The target is a bacterial tRNA 5-carboxymethoxyuridine methyltransferase.

Target sequence: MNFDKYAKEWDNEARINRASLIVEEIKKAIPLDKSYSAMEFGCGTGLISFNLQNEFKRITLVDASEGMIEVVNSKINRYKVDNMKAKKLDIFKEPLKEKYDVIYTSMVLHHIEDTKKIVKIFYDYLNEGGYLCIVDLNTEDGSFHASEKDFHGHNGFDQEEFKKILMSTGFKKTESKTFFEDKKNMAGKDIEYSLFILKGEK

Starting nanobody, numbered sequentially rather than by an antibody scheme: EVQLVESGGGLVQAGESLRLSCAASGSIYGILSMGWYRQPPGKQREGVAAIFADDSTLYAESVKGRFAISKANAKNTVYLQMNSLRPEDTAVYYCKVVGVFKIYWGQGTQVTVSS

Predicted starting complex, target first:
């Protein structure tokens, strides 16, 4: 067996599998309605939204990285997905031009220093009765990002504190749970981490 | 929504051959790889063979030279030709498809090789 080639395919599969598990939790957390418009904040290469494509009327995928947006646009074109569009946007510098029924974000907010500010931005861009869904890291000791030289984000979140931020912003019916645990190999050590899902309604 | 359906399992004698098939019941966006896993009695599931979009293949050491994986892209179907079967090949065989956005697993088909 060619270990090098097989190892690359295992890494790709792990990322795809995690995205699938995240998608299933998002589907459980919020009402799925094909009349809804949705926005993904920090879409990366689009794994989450492509798996939700059939659940909403349209999805706007937002990322600050031009390279990520180009990858997403290439996939939209290649696979002929007609209800998704990608937009390069730094949400702190440029306003969104529309509101959404659903905003979801996965594995992004721990890179954002000002949690309260980003949650307020999401609240303002939700329609009345709209839903925010957050998937991210539970609090950890910093080992998860130890190999990243320029990391300036959070070492994860306390779910109860994050729920308080949502409630103080105006969200109702806030609920959260841990749904995923795994190990990340870092310099020969397995580092345990876990993910939560948190929802709120405007 | 998309389901993988395995077929071709059964009971055979050592030295005989079987051909497994696995077909998707719907559309899968771009396929990165297709493959077969097996779970022998009382053991953990293990990889058997994989075929990638570029038609390159990987095989577990225990099946090299005896098993051959192939695919029919137009039918979203993967095959496993199993020659020179041995009692230790007895297992439930599972199909796996890695799509660009989702991984799919079949429900499994029993292969039993008697001596």
């Amino acid at each position: 067996m060619n270990f090098d080639k097989y190892a690359k395919e295992w890494d790709n599969e792990a990322r795809i599998n995690r995205a699938s598990l995240i998608v299933e939790e998002i589907k459980k957390a919020i009402p799925l309605d094909k009349s809804y418009s949705a926005m993904e904040f920090g879409c990366g290469t689009g794994l989450i939204s492509f798996n939700l494509q059939n659940e909403f009327k349209r999805i706007t995928l937002v990322d600050a990285s031009e390279g990520m947006i180009e990858v997403v646009n290439s996939k939209i074109n290649r696979y002929k997905v007609d209800n998704m569009k990608a937009k390069k946007l730094d949400i702190f510098k440029e306003p969104l031009k529309e509101k959404y029924d659903v905003i979801y974000t996965s594995m992004v907010l721990h890179h954002i220093e000002d949690t309260k500010k980003i949650v307020k931005i999401f609240y303002d861009y939700l329609n009345e009765g709209g839903y925010l869904c957050i998937v991210d890291l539970n609090t950890e000791d910093g080992s998860f990002h130890a190999s990243e030289k320029d990391f300036h984000g959070h070492n994860g979140f306390d779910q109860e504190e994050f729920k308080k931020i949502l409630m103080s912003t105006g969200f109702k019916k806030t609920e959260s749970k841990t749904f995923f645990e795994d190990k990340k190999n870092m310099a020969g050590k397995d580092i345990e981490y876990s993910l939560f899902i948190l929802k709120g309604e405007k | 929504e998309v389901q993988l359906v395995e077929s071709g399992g059964g009971l055979v004698q050592a030295g005989e051959s079987l051909r497994l098939s696995c077909a998707a019941s719907g559309s899968i966006y771009g396929i990165l790889s297709m493959g077969w896993y097996r779970q022998p009695p009382g053991k953990q599931r293990e990889g058997v063979a994989a075929i990638f979009a570029d038609d390159s293949t990987l095989y577990a050491e225990s099946v090299k030279g005896r098993f051959a994986i192939s695919k029919a892209n137009a039918k979203n179907t993967v095959y496993l030709q199993m020659n020179s079967l041995r009692p230790e090949d007895t297992a439930v065989y599972y199909c796996k498809v890695v799509g660009v956005f989702k991984i799919y697993w079949g429900q499994g088909t029993q292969v039993t090789v008697s001596s």

Nothing here has been measured: every structure and every effect on binding is a model's prediction.

One would expect the S33K mutant, compared with the starting design, to bind the target more tightly. With serine at this CDR1 position, the nanobody cannot be placed reliably on the target. With lysine it settles into a pose in which K33 forms a salt bridge with target E13. The long, positive side chain probably supplies an anchor that a short, neutral serine cannot. This mutant becomes the working design.

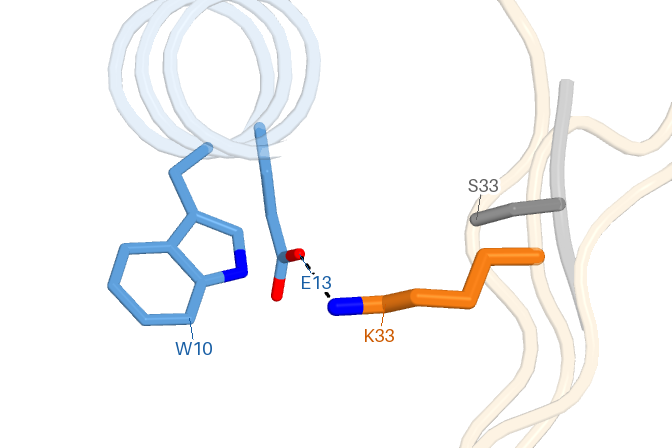
S33K beside target W10 and E13, with the old side chain in gray, the new one in orange and target residues in blue. Only one of the repeated predictions is pictured each time, with dashes for its possible hydrogen bonds; the description keeps to bonds found in a majority of the models.

Four swaps are made to the binder: K33E, S56F, V100Y and F101L. The predicted outcome for binding is a steep decline. In the working design, S56 in CDR2 hydrogen-bonds to target K5, while in CDR3 V100 rests against target Y79 and F101 against target L47, F50, K75 and Y79. The mutant has no dependable pose. Turning the salt bridge to target E13 into a meeting of two negative charges is a likely cause, though any of the four could contribute.

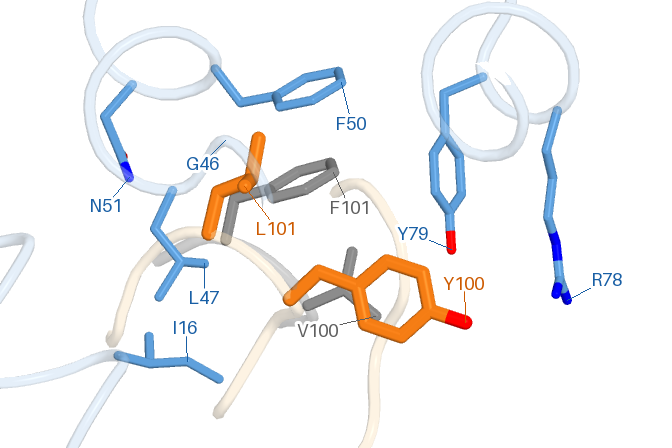
F101L and V100Y laid onto the earlier design's pose, near target L47, F50 and Y79.

F101W with I103L is predicted to improve binding. W101 keeps the contacts with target F50 and Y79 and the backbone hydrogen bond to target N51, but gives up L47 and K75. L103 stays against target I16 and N17 while leaving E13, and binder Y29 loses a hydrogen bond to target Q53. These losses do not explain a gain; perhaps the broader ring or the differently branched leucine fits better. Both swaps are kept.

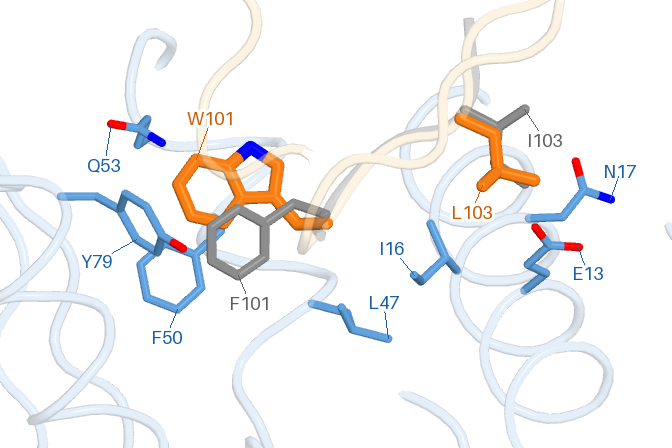
F101W and I103L among target I16, N17, F50 and Y79.

The affinity of the mutant carrying L58Y, V98T, W101N and L103A is estimated to be far lower than that of the working design. All four original residues lie against the target: L58 at M1 and Y6, V98 at E13, W101 at F50 and Y79, and L103 at I16 and N17. Afterwards no convincing pose emerges. The three CDR3 swaps each remove nonpolar surface, which plausibly leaves the loop too little to bury.

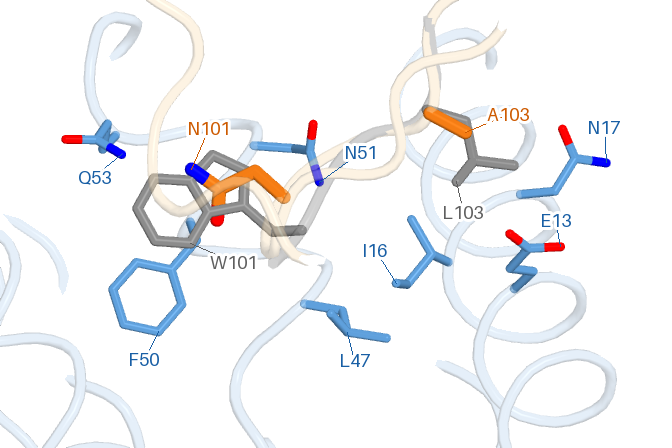
W101N and L103A laid onto the earlier design's pose, near target I16, N17, F50 and N51.

K102G together with L103I greatly weakens predicted binding to the target. K102 only grazes target I16, S20 and N51, and L103 sits on target I16 and N17, yet the mutant cannot be placed with confidence. Isoleucine at 103 allows a pose in an earlier design, so suspicion leans toward the glycine, which may make CDR3 too flexible.

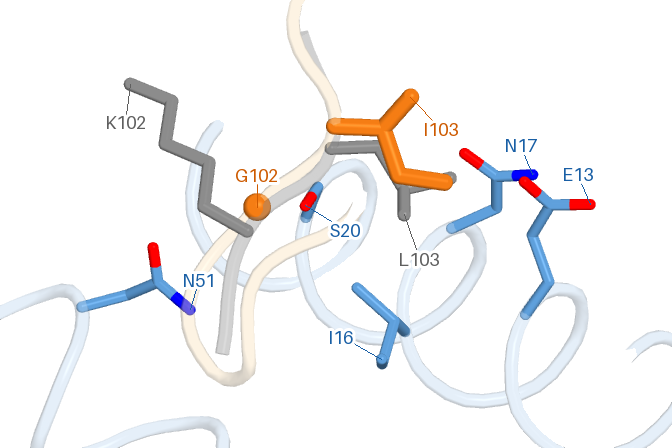
K102G and L103I near target I16, N17, S20 and N51.

One would expect the mutant combining K33S, S56G, K102G and L103I to bind far more weakly than the working design. It repeats the previous pair and also removes the side chains that form the salt bridge to target E13 and the hydrogen bond to target K5. Again the pose is uncertain. Because the pair already does that much damage, little can be learned about the other two swaps.

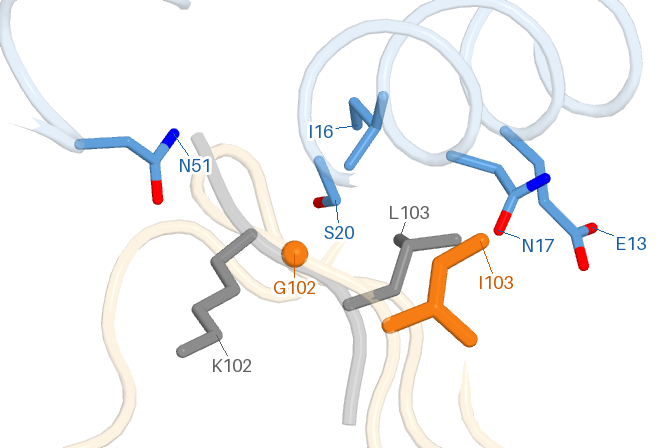
The K102G and L103I swaps of this mutant, with target E13, I16 and N17.

A single swap is made at the base of CDR3: K96N. The modelled outcome for binding is a decline. K96 forms a second salt bridge to target E13, alongside that of binder K33, whereas the shorter, uncharged asparagine hardly reaches it. This glutamate appears to be best served by two positive partners, and K96 stays.

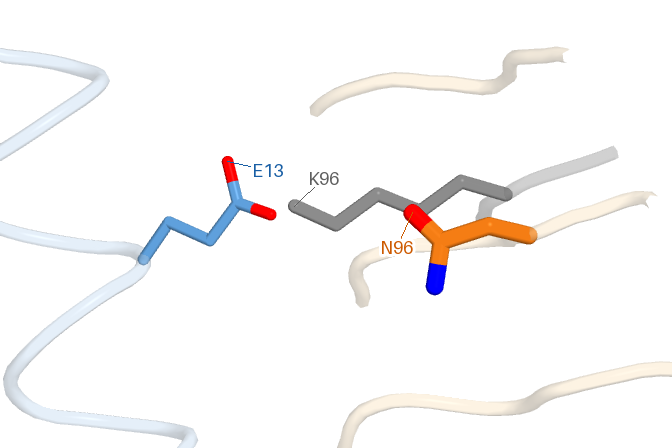
K96N next to target E13.

Together, Y29K, S56G, L58V and V100A are predicted to improve binding. In CDR1, Y29 only brushes target Y79, but K29 lies against it, as lysine's long hydrocarbon stem allows. A100 keeps valine's contact with the same tyrosine. Meanwhile CDR2 loosens: G56 lacks the hydrogen bond to target K5, V58 only skims target Y6 where leucine met both M1 and Y6, and binder F52 leaves target K5. A better fit around Y79 may outweigh these losses, but no single swap can be credited. All four enter the working design.

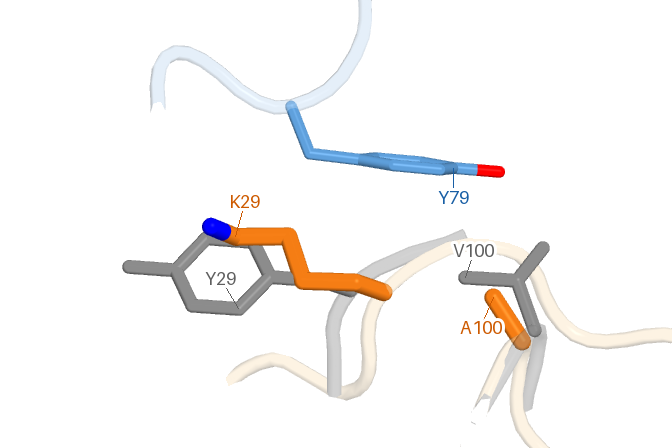
V100A and Y29K with target Y79.

With G30S, T57I, W101F and L103W, affinity is estimated to be far below that of the working design, and no reliable pose remains. Beforehand, G30 is at the edge of target Y79, T57 has no steady partner, W101 covers target F50, N51 and Y79, and L103 meets target I16 and N17. Shrinking one CDR3 contact residue while enlarging another may spoil the loop's fit, although the loss of glycine at 30 could also matter.

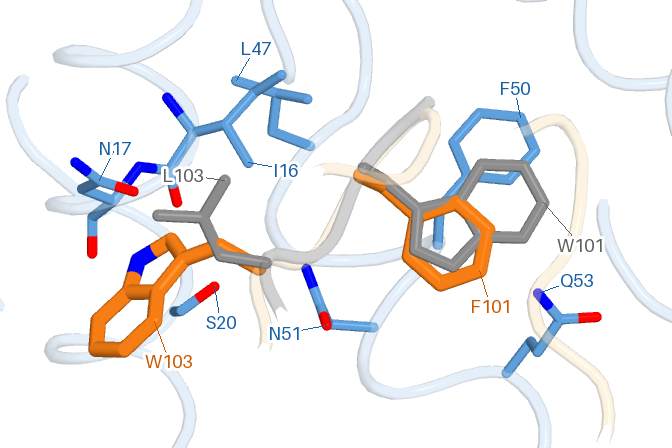
W101F and L103W near target I16, N17, L47 and F50.

G30L with A100W is computed to weaken binding to the target sharply. Yet L30 gains packing and a backbone hydrogen bond with target Y79, binder V58 gains target Y6, and binder W101 gains target L47. W100 lies on target K75, where alanine lay on Y79. The contacts do not account for the drop; two bulky residues may crowd a region that suits small ones. More contacts need not mean a better design.

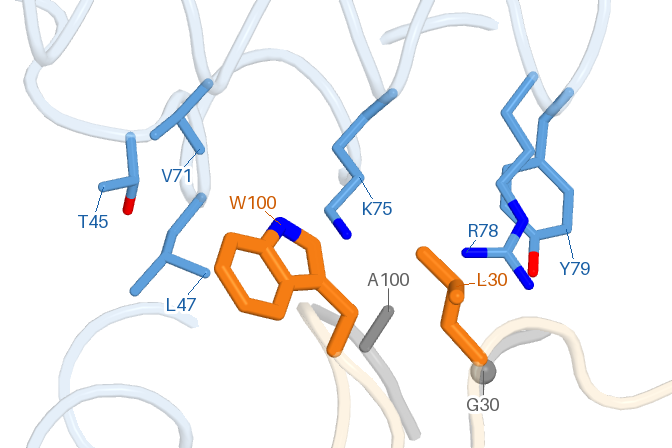
A100W and G30L beside target K75, R78 and Y79.

One would expect the mutant with G30R and G56D to bind much more weakly than the working design. D56 gains a salt bridge to target K5, and R30 leans on target Y79, which glycine scarcely reaches. However, R30 also brings its positive charge close to target R78. Repulsion may outweigh the new bridge, but serine and leucine at 30 also appear in poor mutants, so the position may simply need glycine's small size or backbone freedom.

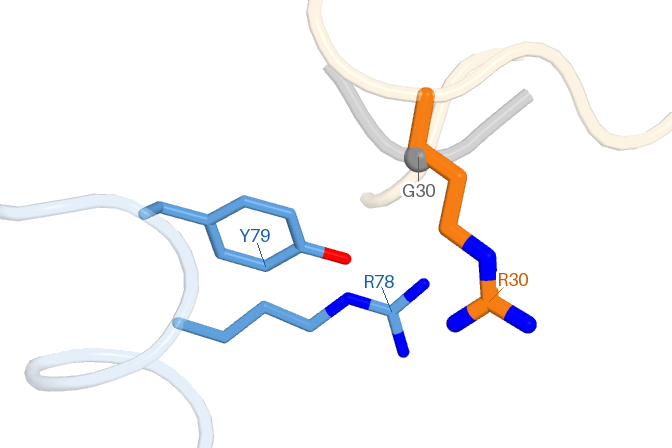
G30R beside target R78 and Y79.

Two swaps are made to the binder: D54E and W101H. The expected outcome for binding is a large decline. In CDR2, E54 preserves aspartate's salt bridge to target K5 but loses its hydrogen bond to target Y6. H101 keeps the backbone bond to target N51, touches target L47, F50, K75 and Y79, and hydrogen-bonds to K75. Despite that reach, the smaller, more polar ring may cover this patch less well, or the longer acid may fit badly at 54.

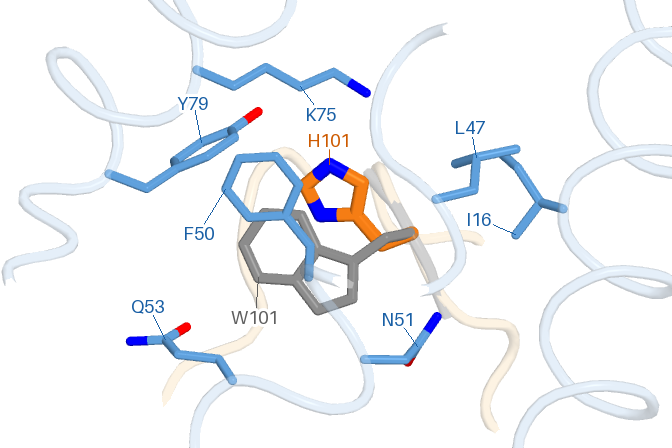
W101H among target L47, F50, N51, K75 and Y79.

V98Y is predicted to weaken binding. Tyrosine sits against target E13 as valine does, and binder L103 now touches E13 too, but the salt bridge from binder K33 disappears. The large ring seems to disturb the charge pairing next door, a reminder to check a swap's neighbours as well as its own contacts.

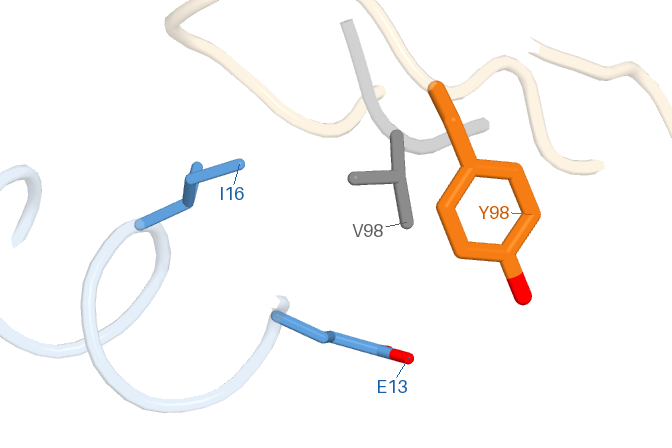
V98Y with target E13 and I16.

The T57F mutant's affinity is estimated to be close to that of the working design. Neither threonine nor phenylalanine at this CDR2 position makes lasting contact with the target, so the added ring presumably has nothing to bury against. The swap is not kept.

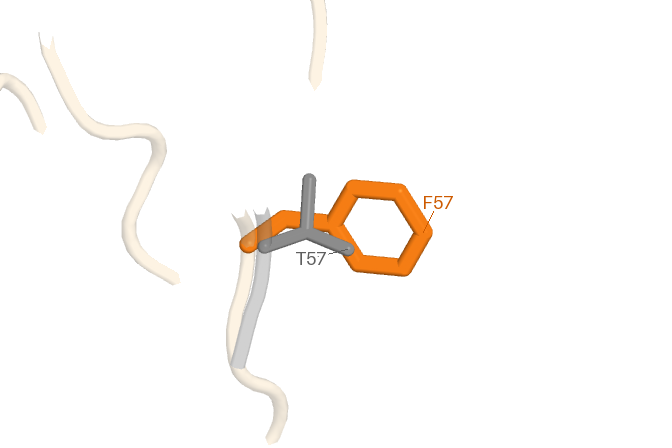
T57F, with no target residue close enough to be drawn.

T57M leaves predicted binding to the target about unchanged. The flexible methionine just reaches target Y6, where threonine has no regular contact, but so light a touch seems to add little. The working design retains T57.

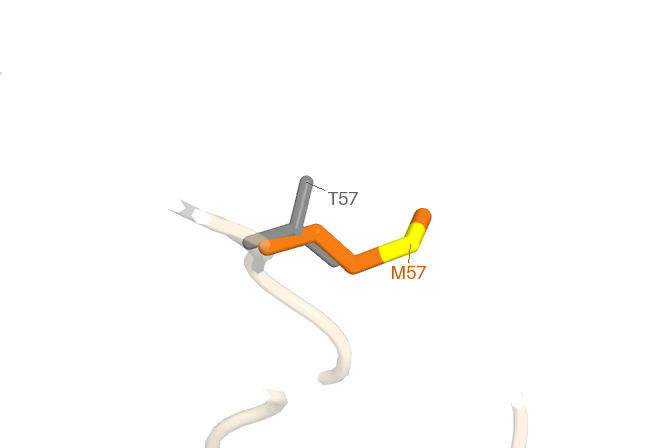
T57M, with no target residue near enough to show.

One would expect the W101R mutant to bind far less tightly than the working design. Tryptophan spreads over target F50, N51 and Y79, while with arginine the model finds no trustworthy placement. Arginine is also large, so size alone is evidently insufficient: a flexible, charged side chain is probably a poor match for this largely nonpolar patch.

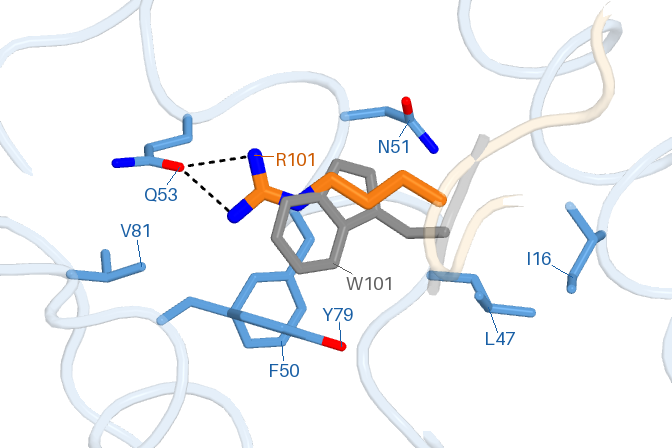
W101R among target L47, F50, N51 and Y79.

One swap is made in CDR1: L32P. The predicted outcome for binding is an improvement. Leucine only skims target I16, and proline only skims target E9 and N12. The larger changes lie elsewhere: binder K33 now packs against target E13 and binder W101 against target L47, while binder K29 slips off target Y79. Proline restricts the backbone and may hold the loop so that neighbouring K33 is better presented. It joins the working design.

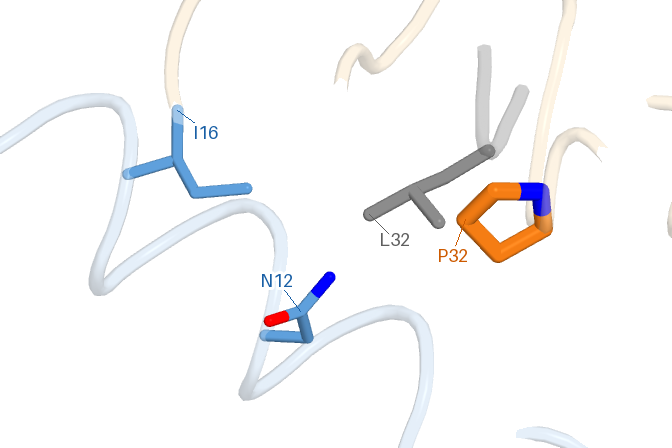
L32P near target N12 and I16.

W101F is predicted to weaken binding greatly. Phenylalanine retains target F50 and Y79 and the backbone hydrogen bond to target N51, but loses tryptophan's packing against L47 and N51. With nothing else changed, this points to the value of tryptophan's broad double ring, consistent with the poor showing of the mutants carrying leucine, asparagine, histidine or arginine here. W101 stays.

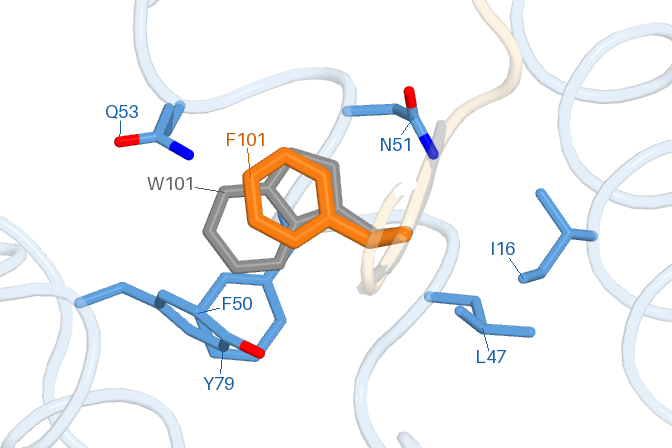
W101F among target L47, F50, N51 and Y79.

The best design overall carries Y29K, L32P, S33K, S56G, L58V, V100A, F101W and I103L. It is predicted to bind far better than the starting nanobody, though confidence in its modelled interface is only moderate.

Final sequence: EVQLVESGGGLVQAGESLRLSCAASGSIKGIPKMGWYRQPPGKQREGVAAIFADDGTVYAESVKGRFAISKANAKNTVYLQMNSLRPEDTAVYYCKVVGAWKLYWGQGTQVTVSS

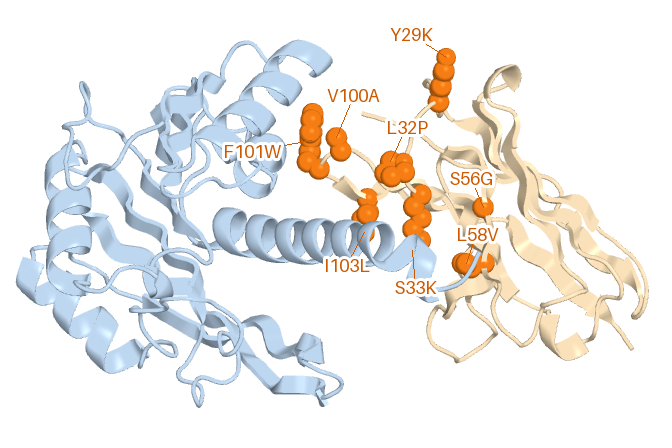
The whole final complex, with the target in pale blue, the binder in pale orange and the side chains that differ from the start as orange spheres.

The predictions favor a binder with two main anchors. One is a pair of lysines, at 33 and 96, bridging to target E13, with a compact valine at 98 beside them and a proline at 32 that may set the loop. The other is tryptophan at 101, spread across target L47, F50, N51 and Y79, with a backbone hydrogen bond to N51. Supporting these, though never tested singly, are an aromatic F52 against target Y6, E9 and W10, a short acidic D54 at target K5 and Y6, a small A100 against target Y79, and an aliphatic L103 on target I16 and N17.

The predictions disfavor removing positive charge near target E13, crowding it with a ring at binder position 98, or replacing W101 with something smaller or charged. On the weaker evidence of combined swaps, they also disfavor replacing G30, adding bulk at 100 and putting glycine at 102. Larger nonpolar side chains at 57 appear to offer nothing.